# A helical minibinder against a Type I restriction modification specificity protein

This site on a bacterial Type I restriction modification DNA specificity domain-containing protein poses a mixed chemical problem: a binder must cover aromatic and aliphatic side chains while accommodating acidic and basic loops beside them. All structures and outcomes described here come from computation, not measurement.

Target sequence: MRGKLVKQDPNDEPASVLLEKIKAEKQELIKEKKIKKTKPLPPITYDEKPFDIPDSWEWVRLGDVLDVRDGTHGTPKYVSDGVPLVTAKNLRNGKIDFSNIKYISESDAKKINERSQVNENDVLFAMIGTIGNPVLVNTDRIFSIKNVALLKANTLINMRFVYMYILTIQDLLLKNASGGNQKFLSLRKINKLPFSLPPLPEQVKIIKMVNSLFDKGKF

Starting binder: MSKDELEKLKVENEKGLFELIEKAAAILDKIDKGYLTDEEAKQAIDELERILKELEELREEIKENQ

Predicted structure:
Amino acid sequence: MRGKLVKQDPNDEPASVLLEKIKAEKQELIKEKKIKKTKPLPPITYDEKPFDIPDSWEWVRLGDVLDVRDGTHGTPKYVSDGVPLVTAKNLRNGKIDFSNIKYISESDAKKINERSQVNENDVLFAMIGTIGNPVLVNTDRIFSIKNVALLKANTLINMRFVYMYILTIQDLLLKNASGGNQKFLSLRKINKLPFSLPPLPEQVKIIKMVNSLFDKGKF
Amino acid sequence: MSKDELEKLKVENEKGLFELIEKAAAILDKIDKGYLTDEEAKQAIDELERILKELEELREEIKENQ
Repeated sequence: MRGKLVKQDPNDEPASVLLEKIKAEKQELIKEKKIKKTKPLPPITYDEKPFDIPDSWEWVRLGDVLDVRDGTHGTPKYVSDGVPLVTAKNLRNGKIDFSNIKYISESDAKKINERSQVNENDVLFAMIGTIGNPVLVNTDRIFSIKNVALLKANTLINMRFVYMYILTIQDLLLKNASGGNQKFLSLRKINKLPFSLPPLPEQVKIIKMVNSLFDKGKF
Repeated sequence: MSKDELEKLKVENEKGLFELIEKAAAILDKIDKGYLTDEEAKQAIDELERILKELEELREEIKENQ
């Protein structure tokens, strides 16, 4: 079946049903005080839809489907031995580059990580400087983040799909950034970003197809 | 090519594959729904053919760099 593309499965739950499950889970987490209740995000307008999607998919606000956080914006005191502080320059080529990294005290890292603990399968991307450069976290190493957006993993969205989506919207990220010479993309703007949400089985199929084409040269 | 350059190329290739697959999924859905005029159907098929050609070219480039 070389050259076959992902087809819509009429038996899959549509993304509208998935979205209601995500919203229900989010309400439970708010009730448990694990995430903050936030104001409703505005509906997506026609002009905000960067490309056509299948009918079974949904355009959603990123903040409606993901728990979006950030780390510190201030600079903690650097120490010679401590916890790595990951910034934009440490997000390179889909990986965290620990080789030229500053360290902070364990007490400062604990404070920062109270709201911005990074776990495996979370997605990071830079909010300042070279905005974007996402990373799908695949390490259990403890670190803190500064001026880095944190998209928390959950079981209802494939986080590799999220990583790939952020890769593809670099121009949209820059368009939404504020400032002159030093661009900054605020958490408020990140929550409002449009996100194309497929049914969950389609998210998985798309990632499998990308991996198959890349790793084995097969379609 | 340096290791850094190879890693950057891998990311760019993954991005390209993902974009083309998403575009193709949208076009295939339009064709499968069957409400296109003859002109719209021709345009959709022509665009899908361009996407498939781009996918094949990108796949060959990835293969050469592995």

The binder has 66 residues and two helices, with helix 1 making most of the contacts. Each round mutates the baseline, the best design so far, and is compared with it.

## Round 1: I62L

Ile62, on binder helix 2, rests against the target's Phe214. Computed binding goes down sharply with I62L, and the variant has no reliable placement. Leucine is similarly hydrophobic but branches differently, so shape may matter here.

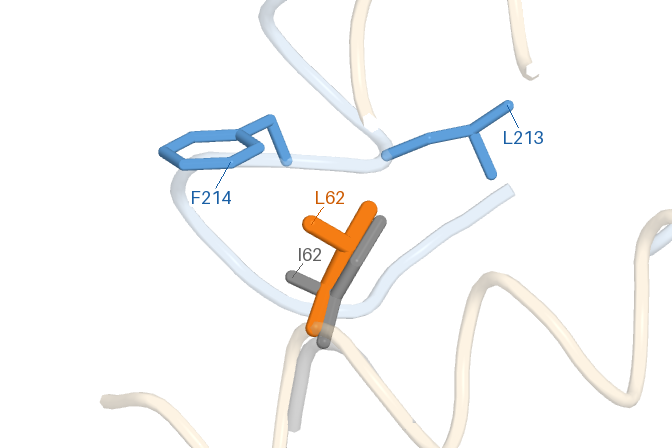
I62L overlaid on the baseline pose near Leu213 and Phe214, with the old side chain gray, the new one orange and target residues blue. Here and below, any dashes link polar atoms that lie close in one sampled model; some don't hold up in repeat predictions, and the text doesn't count them.

## Round 2: L48Y and E56K

Both positions lie on helix 2, where Leu48 grazes the target's Leu5 and Glu56 has no lasting target contact. The pair is predicted to be very damaging and leaves the binding geometry uncertain. Such sparse contacts explain neither the loss nor which mutation causes it.

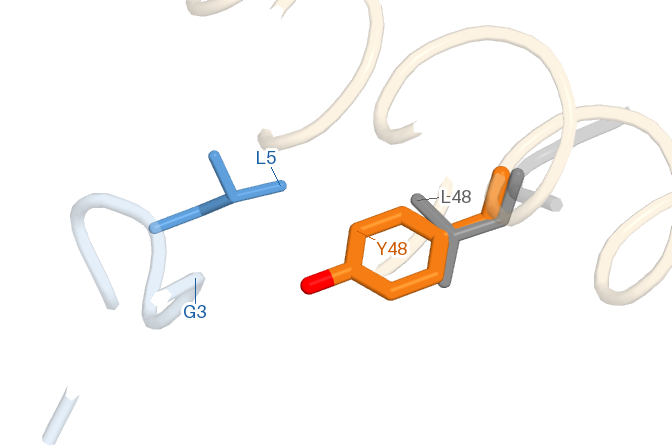
L48Y overlaid on the baseline pose near target Gly3 and Leu5.

## Round 3: L28F and I62K

Leu28 of helix 1 meets the target's Leu5, while Ile62 meets its Phe214. Computed binding falls steeply, with no dependable model of the complex. A charged lysine may suit the aromatic neighbor poorly, consistent with the sensitivity of position 62 in round 1, but the two mutations are not separated.

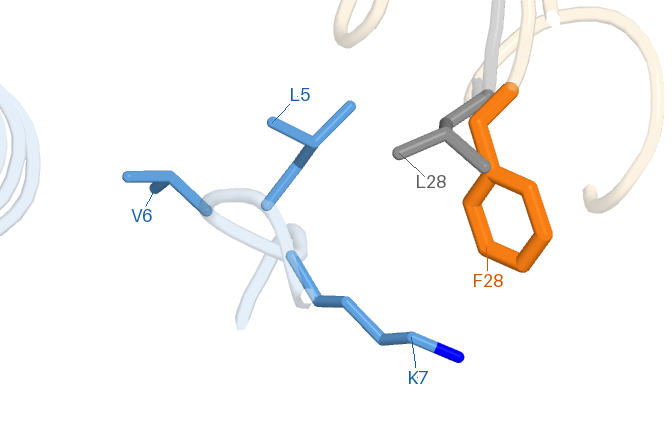
L28F overlaid on the baseline pose near target Leu5, Val6 and Lys7.

## Round 4: D4S and I62V

Near the start of helix 1, Asp4 forms a salt bridge with the target's Arg92 and hydrogen bonds with its Asn93. Ile62 again lies against target Phe214. This combination is predicted to be severely damaging, and the binder cannot be placed with confidence. Serine gives up the charge and valine shortens the hydrophobic side chain; either could contribute.

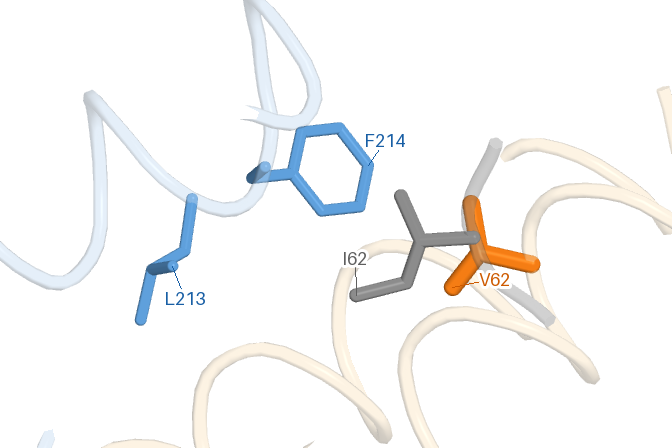
I62V overlaid on the baseline pose near target Leu213 and Phe214.

## Round 5: E7D and E14S

On helix 1, Glu7 touches the target's Asn93 and pairs with its Lys95, while Glu14 lies across its Met164 and Phe214. Computed binding goes far down, and no clear arrangement emerges. Both replacements are shorter, so lost reach is a plausible cause at either position.

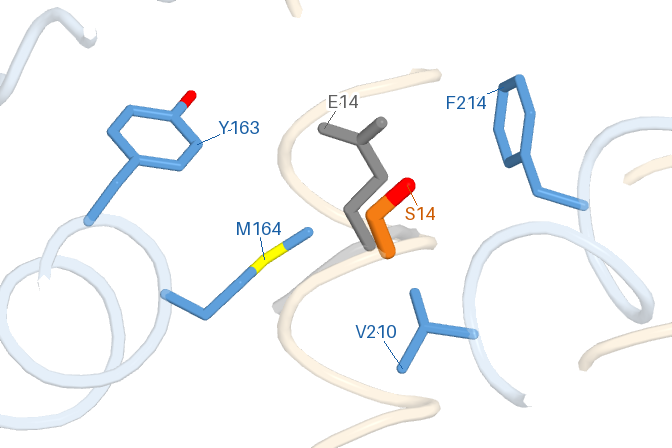
E14S overlaid on the baseline pose near target Tyr163, Met164, Val210 and Phe214.

## Round 6: D29F

Asp29 of helix 1 contacts the target's Pro54 and hydrogen bonds to the backbone of its Asp55, despite that residue's like charge. D29F is predicted to be highly damaging, leaving the binder's position unresolved. Phenylalanine removes the repulsion, but its ring cannot keep the hydrogen bond, which may matter more.

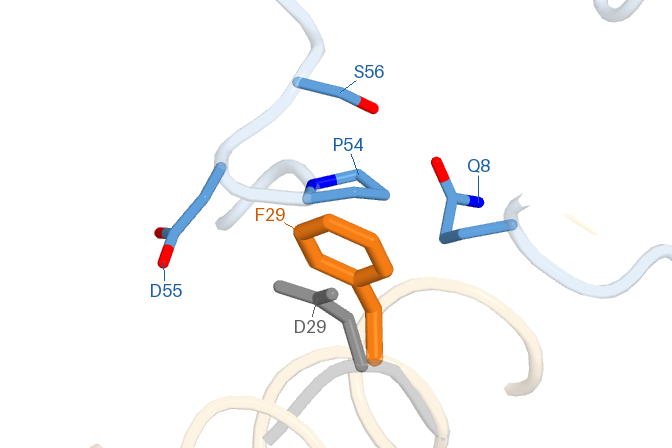
D29F overlaid on the baseline pose near target Gln8, Pro54, Asp55 and Ser56.

## Round 7: L55P

Binder Leu55, within helix 2, only brushes the target's Leu5. With proline there, computed binding drops greatly and no trustworthy complex results. Proline lacks the backbone NH that a helix needs, so a disturbed fold is a likelier cause than the lost contact.

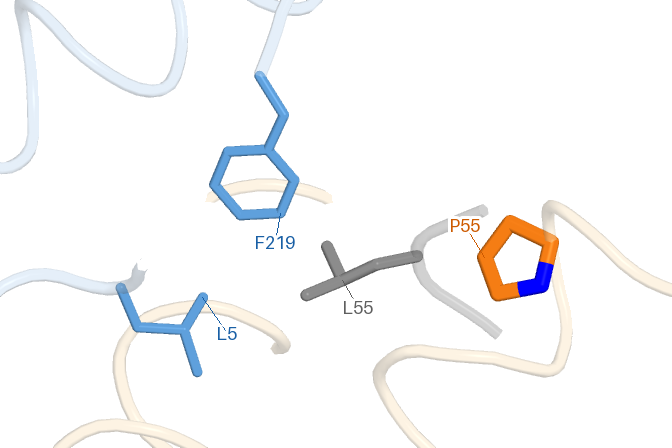
L55P overlaid on the baseline pose near target Leu5 and Phe219.

## Round 8: D4E and F18Y

Asp4 engages the target's Arg92 and Asn93. Phe18, midway along helix 1, sits among target Phe161, Met164, Tyr165, Thr168, Ile206 and Val210. Together the mutations are predicted to be very damaging, and the docking becomes uncertain. Tyrosine may force a hydroxyl into a largely nonpolar pocket, or the longer glutamate may misalign the polar contacts.

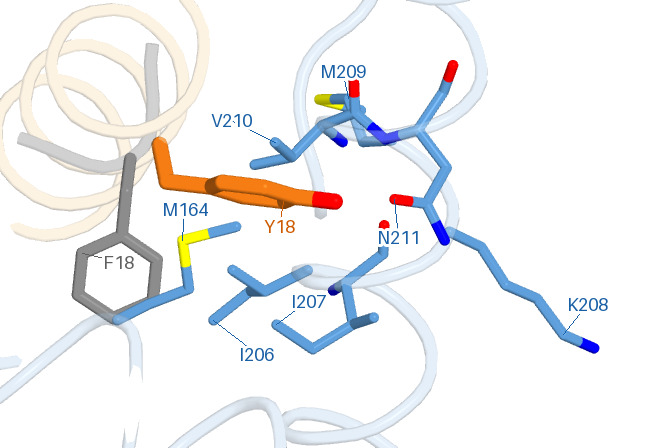
F18Y overlaid on the baseline pose near target Met164, Ile206, Ile207 and Val210.

## Round 9: K30W

Lys30 of helix 1 forms a salt bridge with the target's Asp52. Computed binding goes down heavily with K30W, and the model gives no firm placement. A bulky, neutral indole probably makes a poor partner for this acidic loop.

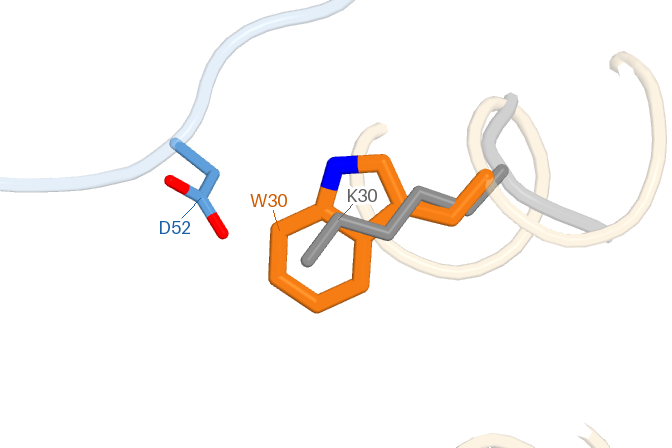
K30W overlaid on the baseline pose near target Asp52.

## Round 10: E22L and L28F

On helix 1, Glu22 lies against the target's Phe51 and Trp57, and Leu28 against its Leu5. The pair is predicted to be strongly advantageous and becomes the baseline.

Leu22 keeps both aromatic contacts and adds target Ile206. Phe28 touches target Leu5 and Lys7, and binder Phe18 gains target Ile207. Replacing a carboxylate with leucine plausibly spares the cost of burying a charge, while the new ring offers more surface. Neither mutation is tested alone, so the credit stays with the pair. The appearance of L28F here also points to I62K as the likelier problem in round 3.

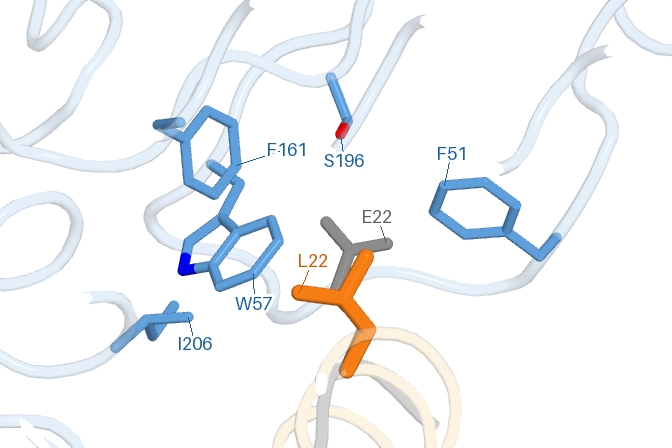
E22L beside target Phe51, Trp57, Phe161 and Ile206.

## Round 11: R59A

In this baseline, Arg59 of helix 2 leans on the target's Phe219. R59A is predicted to be tolerated, with no real gain, and is not kept. Alanine still touches Phe219, suggesting that this contact needs neither length nor charge.

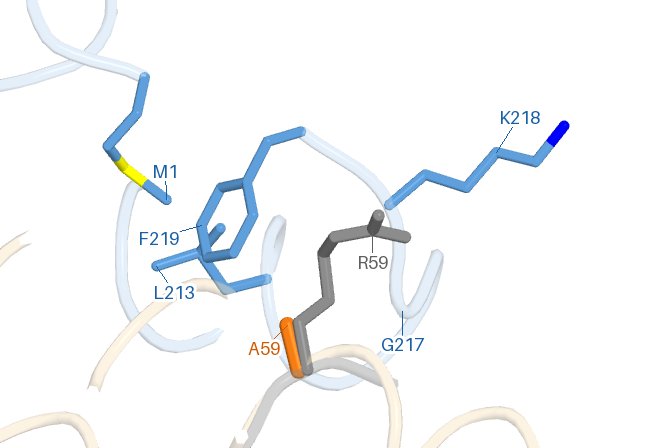
R59A beside target Leu213, Gly217 and Phe219.

## Round 12: D29S

Asp29 still touches the target's Pro54 and bonds to the backbone of its Asp55. Computed binding goes down with D29S, so aspartate stays.

Ser29 retains Pro54 but loses both the hydrogen bond and the repulsion. Neighbors shift too: binder Leu22 loses target Ile206, which binder Ala25 picks up, and binder Ala26 trades target Asp52 and Ile53 for Trp57. Taken with D29F, this suggests that the hydrogen bond helps position the helix and outweighs the like charge.

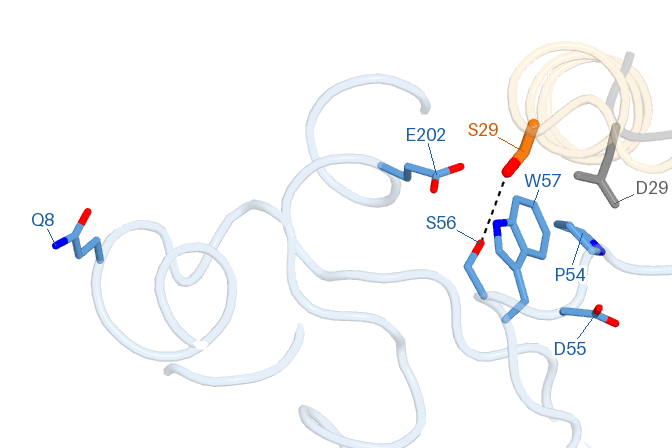
D29S beside target Gln8, Pro54, Asp55 and Trp57.

## Round 13: E19G and L48K

Glu19 of helix 1 contacts the target's Thr168, and Leu48 skims its Leu5. Computed binding stays about level, and the baseline is unchanged.

Neither new residue holds a steady target contact. Binder Leu22 loses target Ile206, while binder Ala25, Phe28 and Asp29 gain target Val6, Gly3 and Gln8, respectively. The original contacts appear dispensable, although opposing effects could cancel.

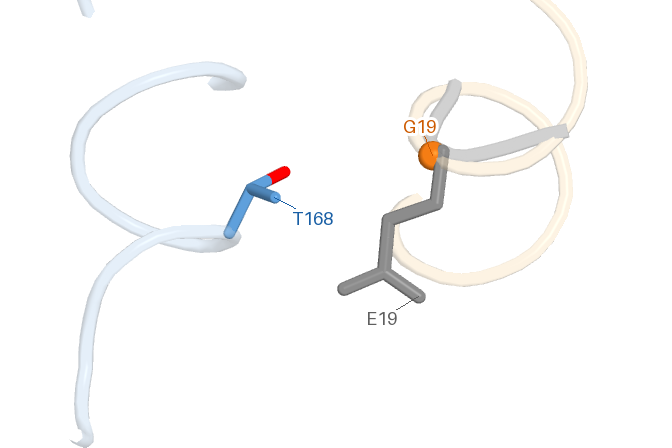
E19G beside target Thr168.

## Round 14: N13L

Asn13 of helix 1 sits against the target's Phe214. N13L is predicted to be advantageous and joins the baseline.

Leu13 touches both Phe214 and Phe219 of the target, and binder Arg59 gains a hydrogen bond to the backbone of target Leu213. A nonpolar side chain probably suits these rings better than an amide that must shed water to reach them.

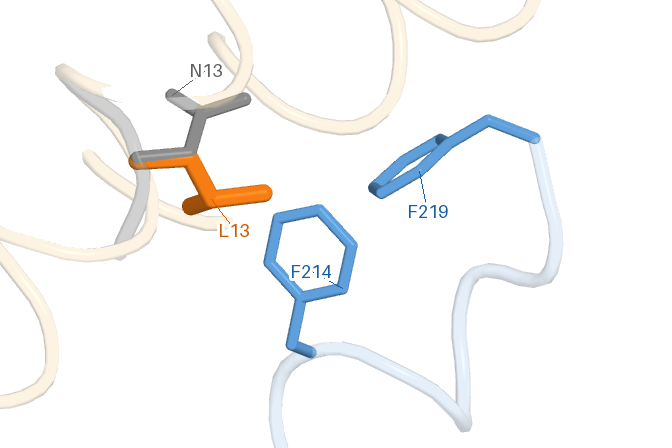
N13L beside target Phe214 and Phe219.

## Round 15: E49L

Glu49 of helix 2 has no persistent contact with the target. E49L is predicted to be tolerated but brings no clear improvement and is not adopted. Leu49 also stays clear of the target, so its hydrophobicity presumably finds no partner.

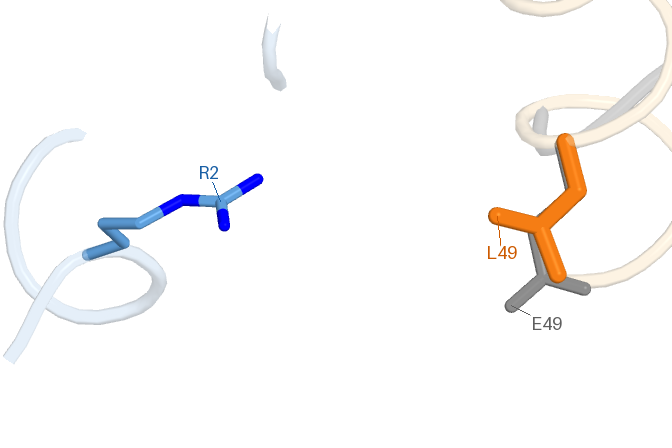
E49L near target Arg2.

## The final design

The best design carries N13L, E22L and L28F. Its computed binding is far above that of the start, and its interface is predicted with confidence.

Final binder: MSKDELEKLKVELEKGLFELILKAAAIFDKIDKGYLTDEEAKQAIDELERILKELEELREEIKENQ

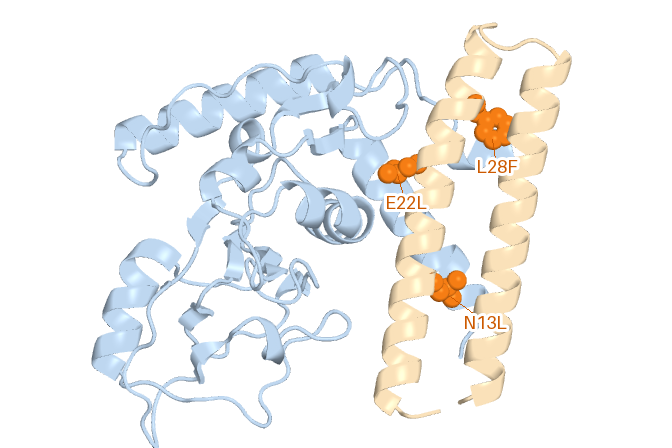
The final complex, with the target pale blue, the binder pale orange and side chains that differ from the start as orange spheres.

## What the target wants

The predictions favor a nonpolar stripe along binder helix 1. Leu13 covers target Phe214 and Phe219, Phe18 occupies the pocket around target Met164 and Val210, and Leu22 meets target Phe51, Trp57, Phe161 and Ile206. Binder Leu17 and Ile21 extend this surface, though neither is varied. Phe28, favored together with Leu22, ends up against target Arg2 and Val6. On helix 2, isoleucine is preferred at position 62, which contacts target Phe219 in the final model.

At the edges, the models favor keeping complementary polar groups: binder Asp29 for the backbone of target Asp55, and binder Lys30 for target Asp52. Binder Asp4, Glu7 and Glu14 pair with target Arg92, Lys95 and Arg160, respectively, although the evidence for keeping them comes only from double mutations.

Binder positions 49 and 59, and possibly 19, appear more permissive. The predictions argue against aromatic replacements at 29 and 30, losing the hydrogen bond at 29, and proline within helix 2. Added hydrophobicity is favored where a nonpolar target surface lies within reach.